# Designing a minibinder against dinitrogenase iron-molybdenum cofactor

The target is the protein known as dinitrogenase iron-molybdenum cofactor.

Target sequence: MRIAIPSKTAEGLFAEVEEHFGKARYFTFVDVNDVGELVAIDVEEVDFEGHAPGQIPSWIKSKGADVVLTGGMGHRAIDFFNSLGIKVITGVSGVIKDVVKNFVEGRLKEQAEPCKESKSHAHP

Starting minibinder: QRLRSRRIWVYDFENAYVLAELDEDNRLRVDVIVIESESRSRGSRRVRYEVYLIRSMRVEDEEDEEEIERIIEYAIRVAERLMREIRKRQQ

Backbone model:
């Protein structure tokens, strides 16, 4: 499985997730095997001036990504990724190593829930 | 009851690093991560890392610190060997 993550730097596992998908300067691609073990990491610098509709999602598809982990993404972009067969998980932040671990261990949900948590669901 | 915090060891080399992590569930993972290739032509940079699993095991108590150190020392030797092999391929 290949995981695509918009990244602030080219530091691979030590890079932070770029919260704004469309502003990412780097993408980190993480390959995991069937038991969720990391096997390879590709870091690519991107420079998409004047982003055309579908340019970045089509490029990510061409890289063989199965899922995108990002801080935020508009619903139209999410729909376009889904039309390409790429799952999107939003609300993701922090260091890529930790994010990938949380994902393979099943602690991240496909497409983060809208802010529906009430005061009664707040936990320390 | 004592909660074990997450512990991370990083040994950084020019073109590789050893990453060891003992997680909150007492699972140790030790990897060697090497830069396999790097391209910087014409406004685009690509870096590929290969991840070599050295060890994945459950650590049961503090006496395993010496075992962890031995595993890390072995991983350092593997990292040095792999860096030499990758440099040969780039000639």
């Amino acid at each position: 499985m290949r995981i695509a993550i918009p990244s602030k730097t080219a530091e691979g596992l030590f890079a932070e997730v770029e919260e704004h998908f469309g502003k990412a300067r780097y993408f980190t691609f993480v390959d995991v095997n069937d038991v969720g073990e990391l096997v390879a990491i590709d870091v690519e610098e991107v420079d998409f001036e004047g982003h055309a509709p579908g340019q970045i999602p089509s490029w990510i598809k061409s890289k063989g990504a199965d899922v995108v982990l990002t801080g935020g993404m508009g619903h139209r972009a999410i729909d376009f990724f889904n039309s390409l067969g790429i799952k999107v998980i939003t609300g993701v932040s922090g260091v890529i190593k930790d994010v990938v671990k949380n994902f393979v261990e099943g602690r991240l949900k496909e497409q983060a829930e809208p802010c529906k948590e009430s005061k009664s669901h707040a936990h320390p | 009851q004592r909660l074990r915090s997450r512990r991370i060891w990083v040994y950084d080399f020019e073109n590789a690093y050893v990453l060891a992590e003992l997680d909150e569930d007492n699972r140790l993972r030790v990897d060697v991560i090497v830069i396999e290739s790097e391209s910087r032509s014409r406004g685009s940079r690509r870096v590929r890392y290969e991840v070599y699993l050295i060890r994945s095991m459950r650590v049961e108590d503090e006496e395993d610190e010496e075992e962890i150190e031995r595993i890390i020392e072995y991983a350092i030797r593997v990292a040095e060997r792999l860096m030499r092999e990758i440099r040969k391929r780039q000639q």

The structures below are computed, and every change in binding is a prediction rather than a measurement.

1. R46K underperforms the starting design in silico. The mutation sits on the binder's fourth strand and keeps the positive charge while replacing arginine's broad guanidinium group with a compact amine. Neither sequence settles into a reliable position on the target, so there are no trustworthy contacts to explain the difference. The starting sequence remains the working design.

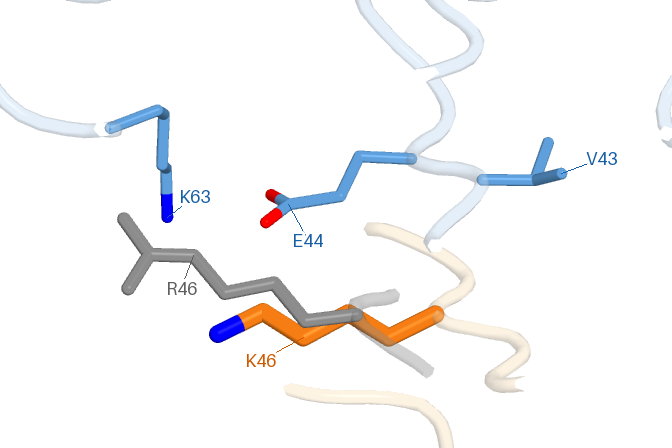
R46K near the target's Val43, Glu44 and Lys63, with the old side chain in gray, the new one in orange and target residues in blue. Only one of the repeated predictions is pictured each time, with dashes for its possible hydrogen bonds; the text goes by what most predictions agree on, which may be fewer bonds.

2. With R6Q/R46F, the predicted effect is negative. The binder gives up positive charge in an early loop and on the fourth strand, taking a neutral amide at position 6 and an aromatic ring at position 46. Its placement on the target is still uncertain, and the loss cannot be assigned to either mutation. Both are dropped.

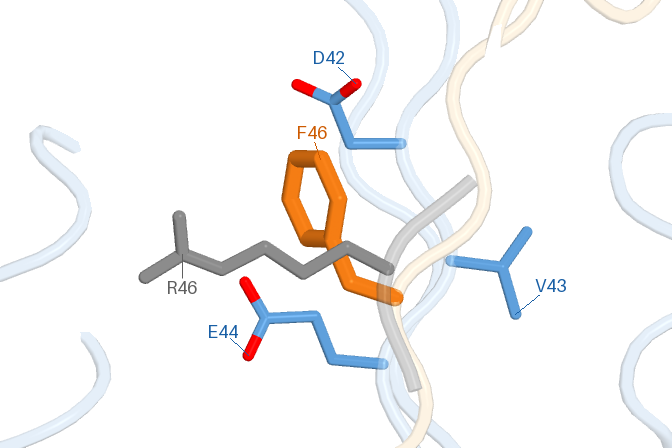
R46F beside the target's Asp42, Val43 and Glu44.

3. S44R brings a large predicted gain. Where the serine version had no dependable placement, the binder now docks in a defined way, with Arg44, at the start of its fourth strand, resting against the target's Asp47. This part of the target is acidic, and a long, positive side chain plausibly suits it better than a short, neutral one, although the modelled contact is not a salt bridge. This variant becomes the working design.

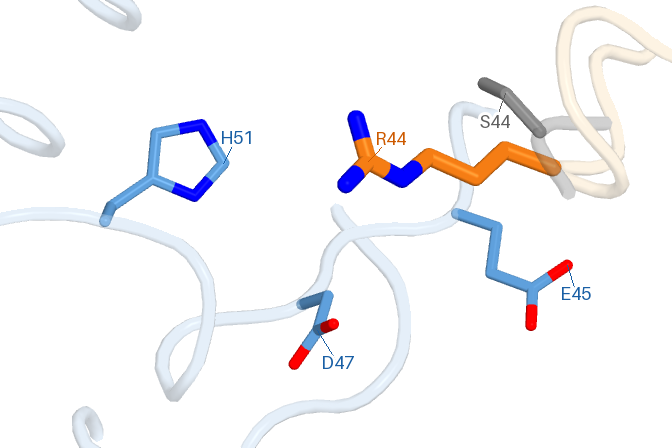
S44R with the target's Glu45, Asp47 and His51.

4. For E21K/D23E/R45K/R48K, predicted binding is much weaker, and the docking becomes uncertain again. In the working design, Glu21 on the binder's second strand forms salt bridges with the target's Lys97 and Lys101, while the binder's Asp23 also pairs with Lys101. On the fourth strand, Arg45 hydrogen-bonds through its backbone to the target's Glu45, and Arg48 pairs with the target's Asp42. E21K is the natural suspect, since it puts a positive charge where the target offers lysines. The other mutations keep their charges but alter reach or shape, and may contribute too. None is kept.

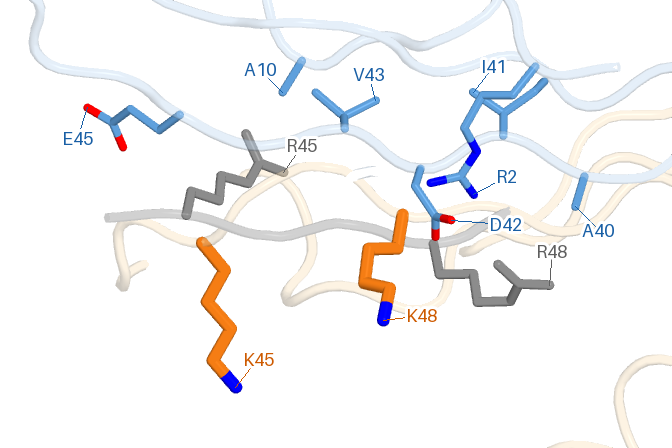
R45K/R48K superimposed on the working design's pose, near target residues including Arg2, Asp42 and Glu45.

5. Y11V/V51I outperforms the working design in silico. On the binder's fourth strand, Val51 lay against the target's Leu38 and Val39 and made a backbone hydrogen bond with Val39. Isoleucine keeps these contacts and also reaches the target's Ile41, a sensible fit for a slightly longer hydrophobic side chain. Position 11, on the first strand, has no lasting contact with the target as either tyrosine or valine, though it could act through the binder's fold. Elsewhere, the binder's Glu21 loses its salt bridge to the target's Lys101, and the binder's Asp23 is no longer near the similarly charged Glu105 of the target. The credit cannot be divided, and both mutations go forward.

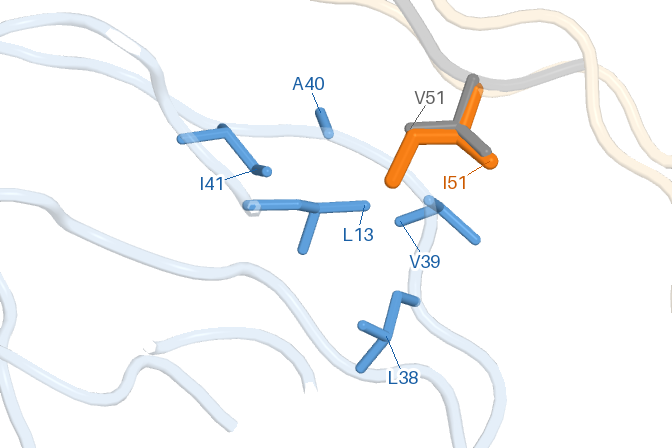
V51I among the target's Leu13, Leu38, Val39 and Ile41.

6. R45L/V47K/I51V/L53N, all on the fourth strand, gives a predicted gain. The binder's Leu45 keeps the backbone hydrogen bonds to the target's Glu45 but gives up the arginine's contact with the target's Ala10. Lys47 preserves valine's backbone pairing with the target's Val43 and adds a hydrogen bond to the backbone of Ala10, something a valine side chain cannot do. Meanwhile the binder's Tyr49 loses its own bond to Ala10 and its contacts with the target's Glu11 and Gly12, and the binder's Arg29 gains a salt bridge with the target's Glu37.

Position 53 stays clear of the target. Position 51 returns to valine and no longer reaches the target's Ile41, so that extra contact seems dispensable here. The whole set enters the working design.

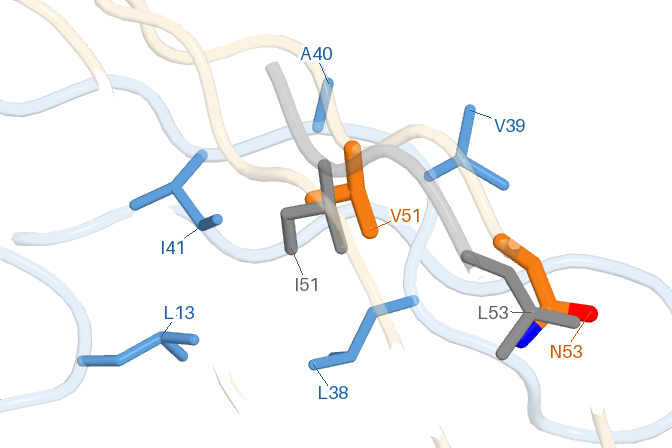
I51V/L53N with the target's Leu13, Leu38, Val39 and Ile41.

7. E66A leaves predicted binding about the same. Position 66 lies in the binder's helix and does not engage the target with either side chain. The binder's Arg27 picks up a salt bridge with the target's Glu105, but also comes close to the target's positive Lys101 and Arg107, so attraction and repulsion may cancel. The working design keeps Glu66.

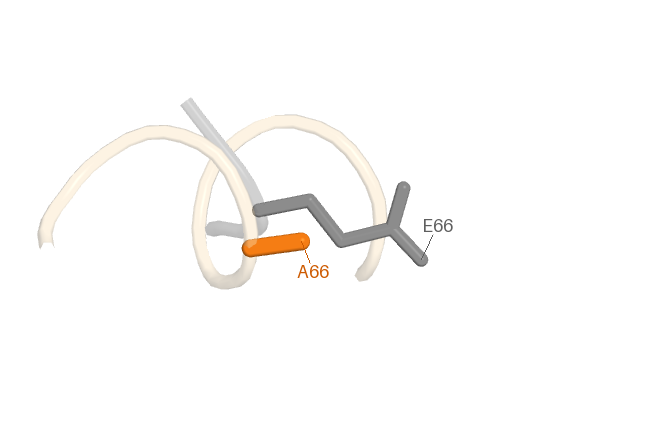
E66A, with no target residue near enough to be drawn.

8. The predicted effect of R6I/E21V/R40E/R46K is strongly negative, and the binder no longer has a reliable placement. Its loop residue Arg6 had paired with the target's Asp98, and its Glu21 with the target's Lys97. Hydrophobic replacements can form neither salt bridge. Arg40, on the third strand, had paired with the target's Glu45, so R40E would set acid against acid. The binder's Arg46 had rested on the target's Glu44, close to the target's Lys63. Disrupted charge pairing is a likely explanation, though no single mutation can be blamed, and the variant is discarded.

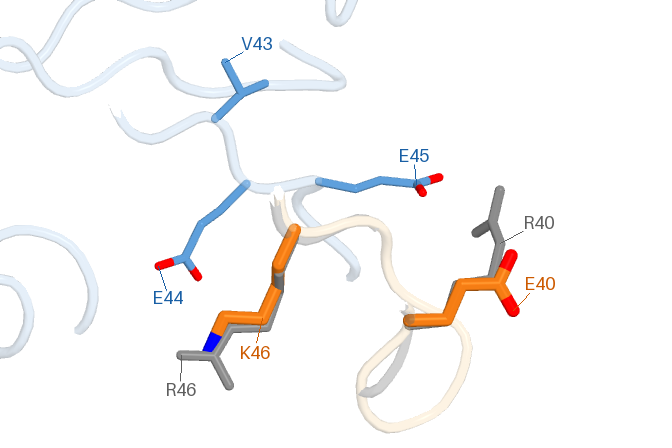
R40E/R46K near the target's Val43, Glu44 and Glu45.

9. V30W produces a large predicted loss. Neither valine nor tryptophan at this third-strand position stays in contact with the target, so the effect is probably indirect: the bulky ring may disturb the binder's own packing and shift the sheet it presents. The binder's Asp23 loses its salt bridge with the target's Lys101. New contacts appear, with the binder's Ile8, Val10 and Lys47 leaning on the target's Lys97, Phe14 and Ala10 respectively, but they evidently do not compensate. Val30 stays.

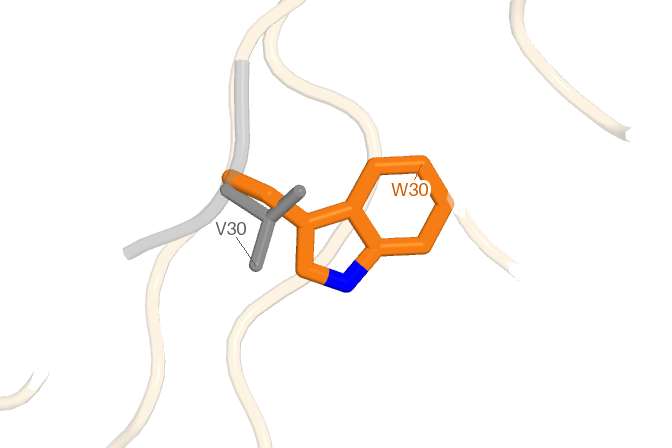
V30W, with no target residue within drawing range.

10. V30W/E50L also falls far below the working design in silico. Position 50, on the binder's fourth strand, only grazes the target's Val39 and Ala40, whether it is glutamate or leucine. The binder's Val10 again meets the target's Phe14, and the link from the binder's Asp23 to the target's Lys101 is again missing. This time the binder's Arg6 also leaves the target's Lys97 and Asp98. Since V30W was very costly alone, the result says little about leucine except that it offers no rescue. Neither mutation is retained.

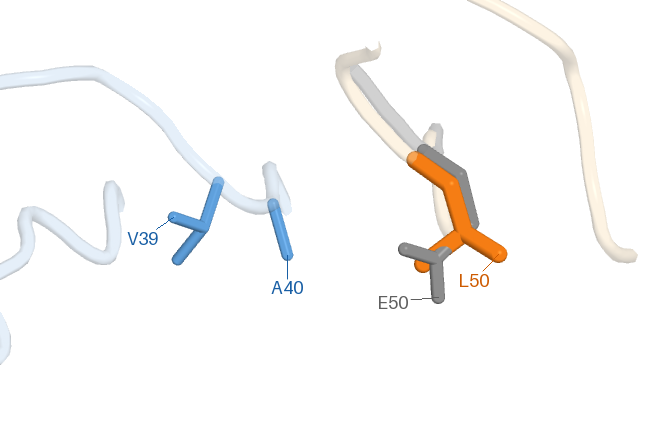
E50L next to the target's Val39 and Ala40.

11. R6Y/G43Y/R44I/E50V makes predicted binding far weaker and leaves the docking unresolved. R6Y removes the binder's salt bridge to the target's Asp98. The other positions had only glancing contacts: the binder's Gly43 with the target's Glu45, Arg44 with the target's Glu45 and Asp47, and Glu50 with the target's Val39 and Ala40. Light contact need not mean freedom to mutate, however. Arg44 is the residue whose arrival first gave a defined complex, and Gly43 sits in a loop that may rely on glycine's flexibility. The working design is unchanged.

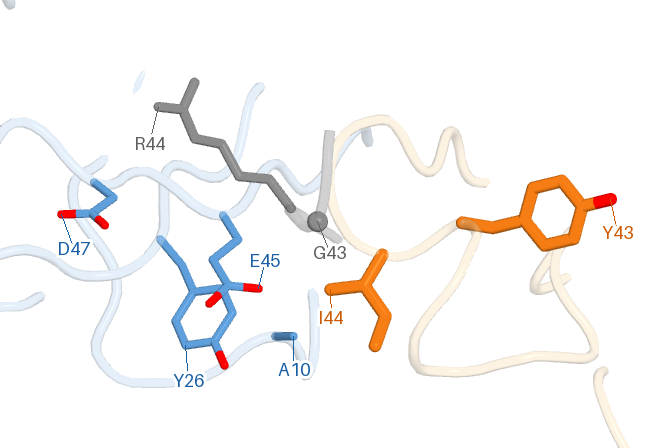
G43Y/R44I superimposed on the working design's pose, with the target's Ala10, Tyr26, Glu45 and Asp47.

12. Y17H/R48L/Y49R/E50F underperforms by a wide margin in silico, with no dependable docking. The binder's Tyr17, on the second strand, had rested against the target's Phe14, and histidine offers a smaller, more polar ring. On the fourth strand, R48L removes the salt bridge with the target's Asp42. Tyr49 had both lain against the target's Ile41 and paired with its backbone, so Y49R brings a charge to a hydrophobic contact. E50F adds bulk where there was little contact. Plausibly the strand now has its charged and hydrophobic groups in unsuitable places. The variant is set aside.

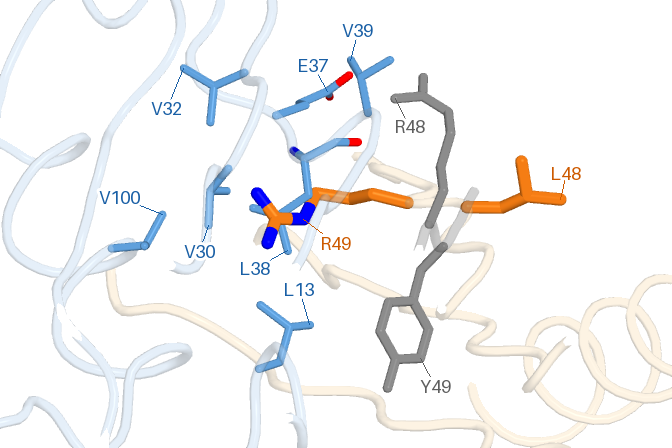
R48L/Y49R superimposed on the working design's pose, near target residues including Leu13, Glu37, Leu38 and Val39.

13. With I8R/R29M/L45R/V51F, the predicted loss is large, and the binder's position becomes uncertain. Ile8, on its first strand, had brushed the target's Lys97, which an arginine might repel. R29M, on the third strand, removes the salt bridge to the target's Glu37. L45R alters a residue that pairs through its backbone with the target's Glu45. V51F puts a large ring against the target's Leu38 and Val39, where valine and isoleucine both fit, and may crowd the paired strands. These possibilities cannot be separated, and nothing is carried forward.

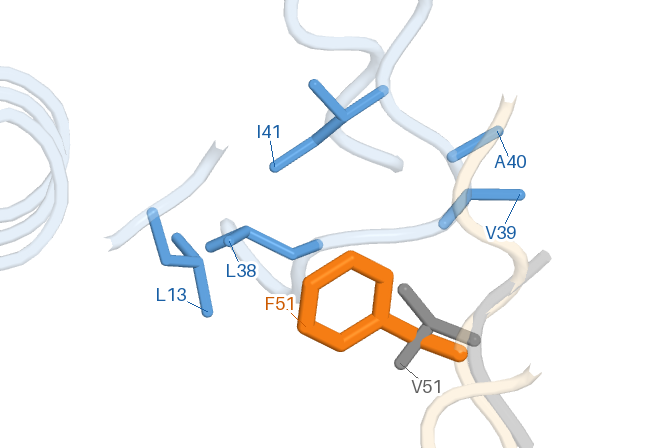
V51F among the target's Leu13, Leu38, Val39 and Ile41.

14. E36I/I76V makes no appreciable predicted difference. Position 36 on the binder's third strand and position 76 in its helix stay off the target before and after. The binder's Arg27 again finds a salt bridge with the target's Glu105, and again no clear benefit follows. The working design stays as it is.

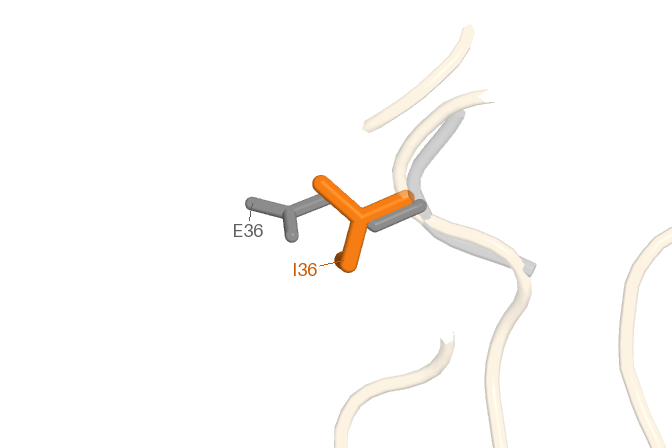
E36I, with no target residue close enough to appear.

15. For L45R alone, predicted binding is weaker. The restored arginine keeps the fourth strand's backbone hydrogen bonds to the target's Glu45 and even adds a salt bridge with it. However, the binder's Arg40 loses its own salt bridge to that glutamate, and the binder's Lys47 loses its hydrogen bond to the target's Ala10. The arginine appears to compete with its neighbors, whereas leucine leaves their contacts intact. This suggests that R45L contributed to the gain in variant 6, and Leu45 is retained.

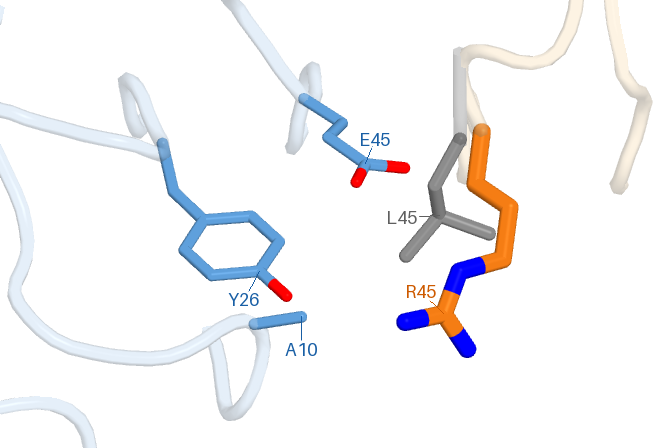
L45R with the target's Ala10, Tyr26 and Glu45.

16. V10T/E21T/R29Y/K47E has a strongly negative predicted effect, and no reliable complex emerges. The binder's Val10, on the first strand, had only skimmed the target's Phe14. E21T and R29Y remove the charges that paired with the target's Lys97 and Glu37. K47E replaces the amine that bonded to the backbone of the target's Ala10 with a carboxylate, which cannot ordinarily donate a hydrogen bond and adds negative charge beside an acidic strand. Any of these could contribute, and the mutations are not adopted.

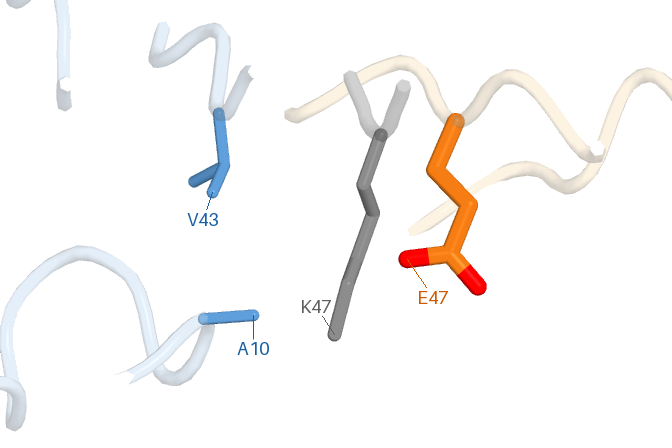
K47E superimposed on the working design's pose, beside the target's Ala10 and Val43.

The best design overall is variant 6, which differs from the start by Y11V/S44R/R45L/V47K/L53N. Its predicted binding is far stronger than that of the starting design, and its interface is modelled with confidence.

Final sequence: QRLRSRRIWVVDFENAYVLAELDEDNRLRVDVIVIESESRSRGRLRKRYEVYNIRSMRVEDEEDEEEIERIIEYAIRVAERLMREIRKRQQ

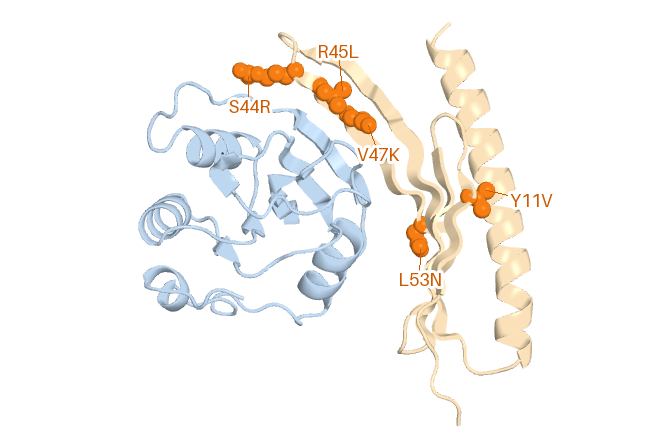
The final complex, with the target in pale blue, the binder in pale orange and the side chains that differ from the start as orange spheres.

The predictions favor a binder that lays a strand along the target's strand from Val39 to Glu45. Binder residues Leu45, Lys47, Tyr49 and Val51 pair through their backbones with the target's Glu45, Val43, Ile41 and Val39, respectively. Position 45 does better as leucine than as arginine, and lysine at 47 can reach the backbone of the target's Ala10. Hydrophobic contacts come from the binder's Tyr49 on the target's Ile41, valine or isoleucine at 51 on the target's Leu38 and Val39, and the binder's Tyr17 on the target's Phe14.

Around this strand, the predictions favor matched charges. Arginine at binder position 44, near the target's Asp47, has the clearest individual support. The binder's Arg6, Arg29, Arg40 and Arg48 pair with the target's Asp98, Glu37, Glu45 and Asp42, while its Arg46 rests on the target's Glu44. Acidic side chains at binder positions 21 and 23 meet the target's Lys97 and Lys101. Most of these residues were changed only in groups, so their separate importance is uncertain.

The computed outcomes argue against stripping or reversing these charges, placing tryptophan at binder position 30, or adding a salt bridge that displaces existing contacts. The mutations tried at binder positions 36, 66 and 76, away from the interface, offer no clear predicted benefit.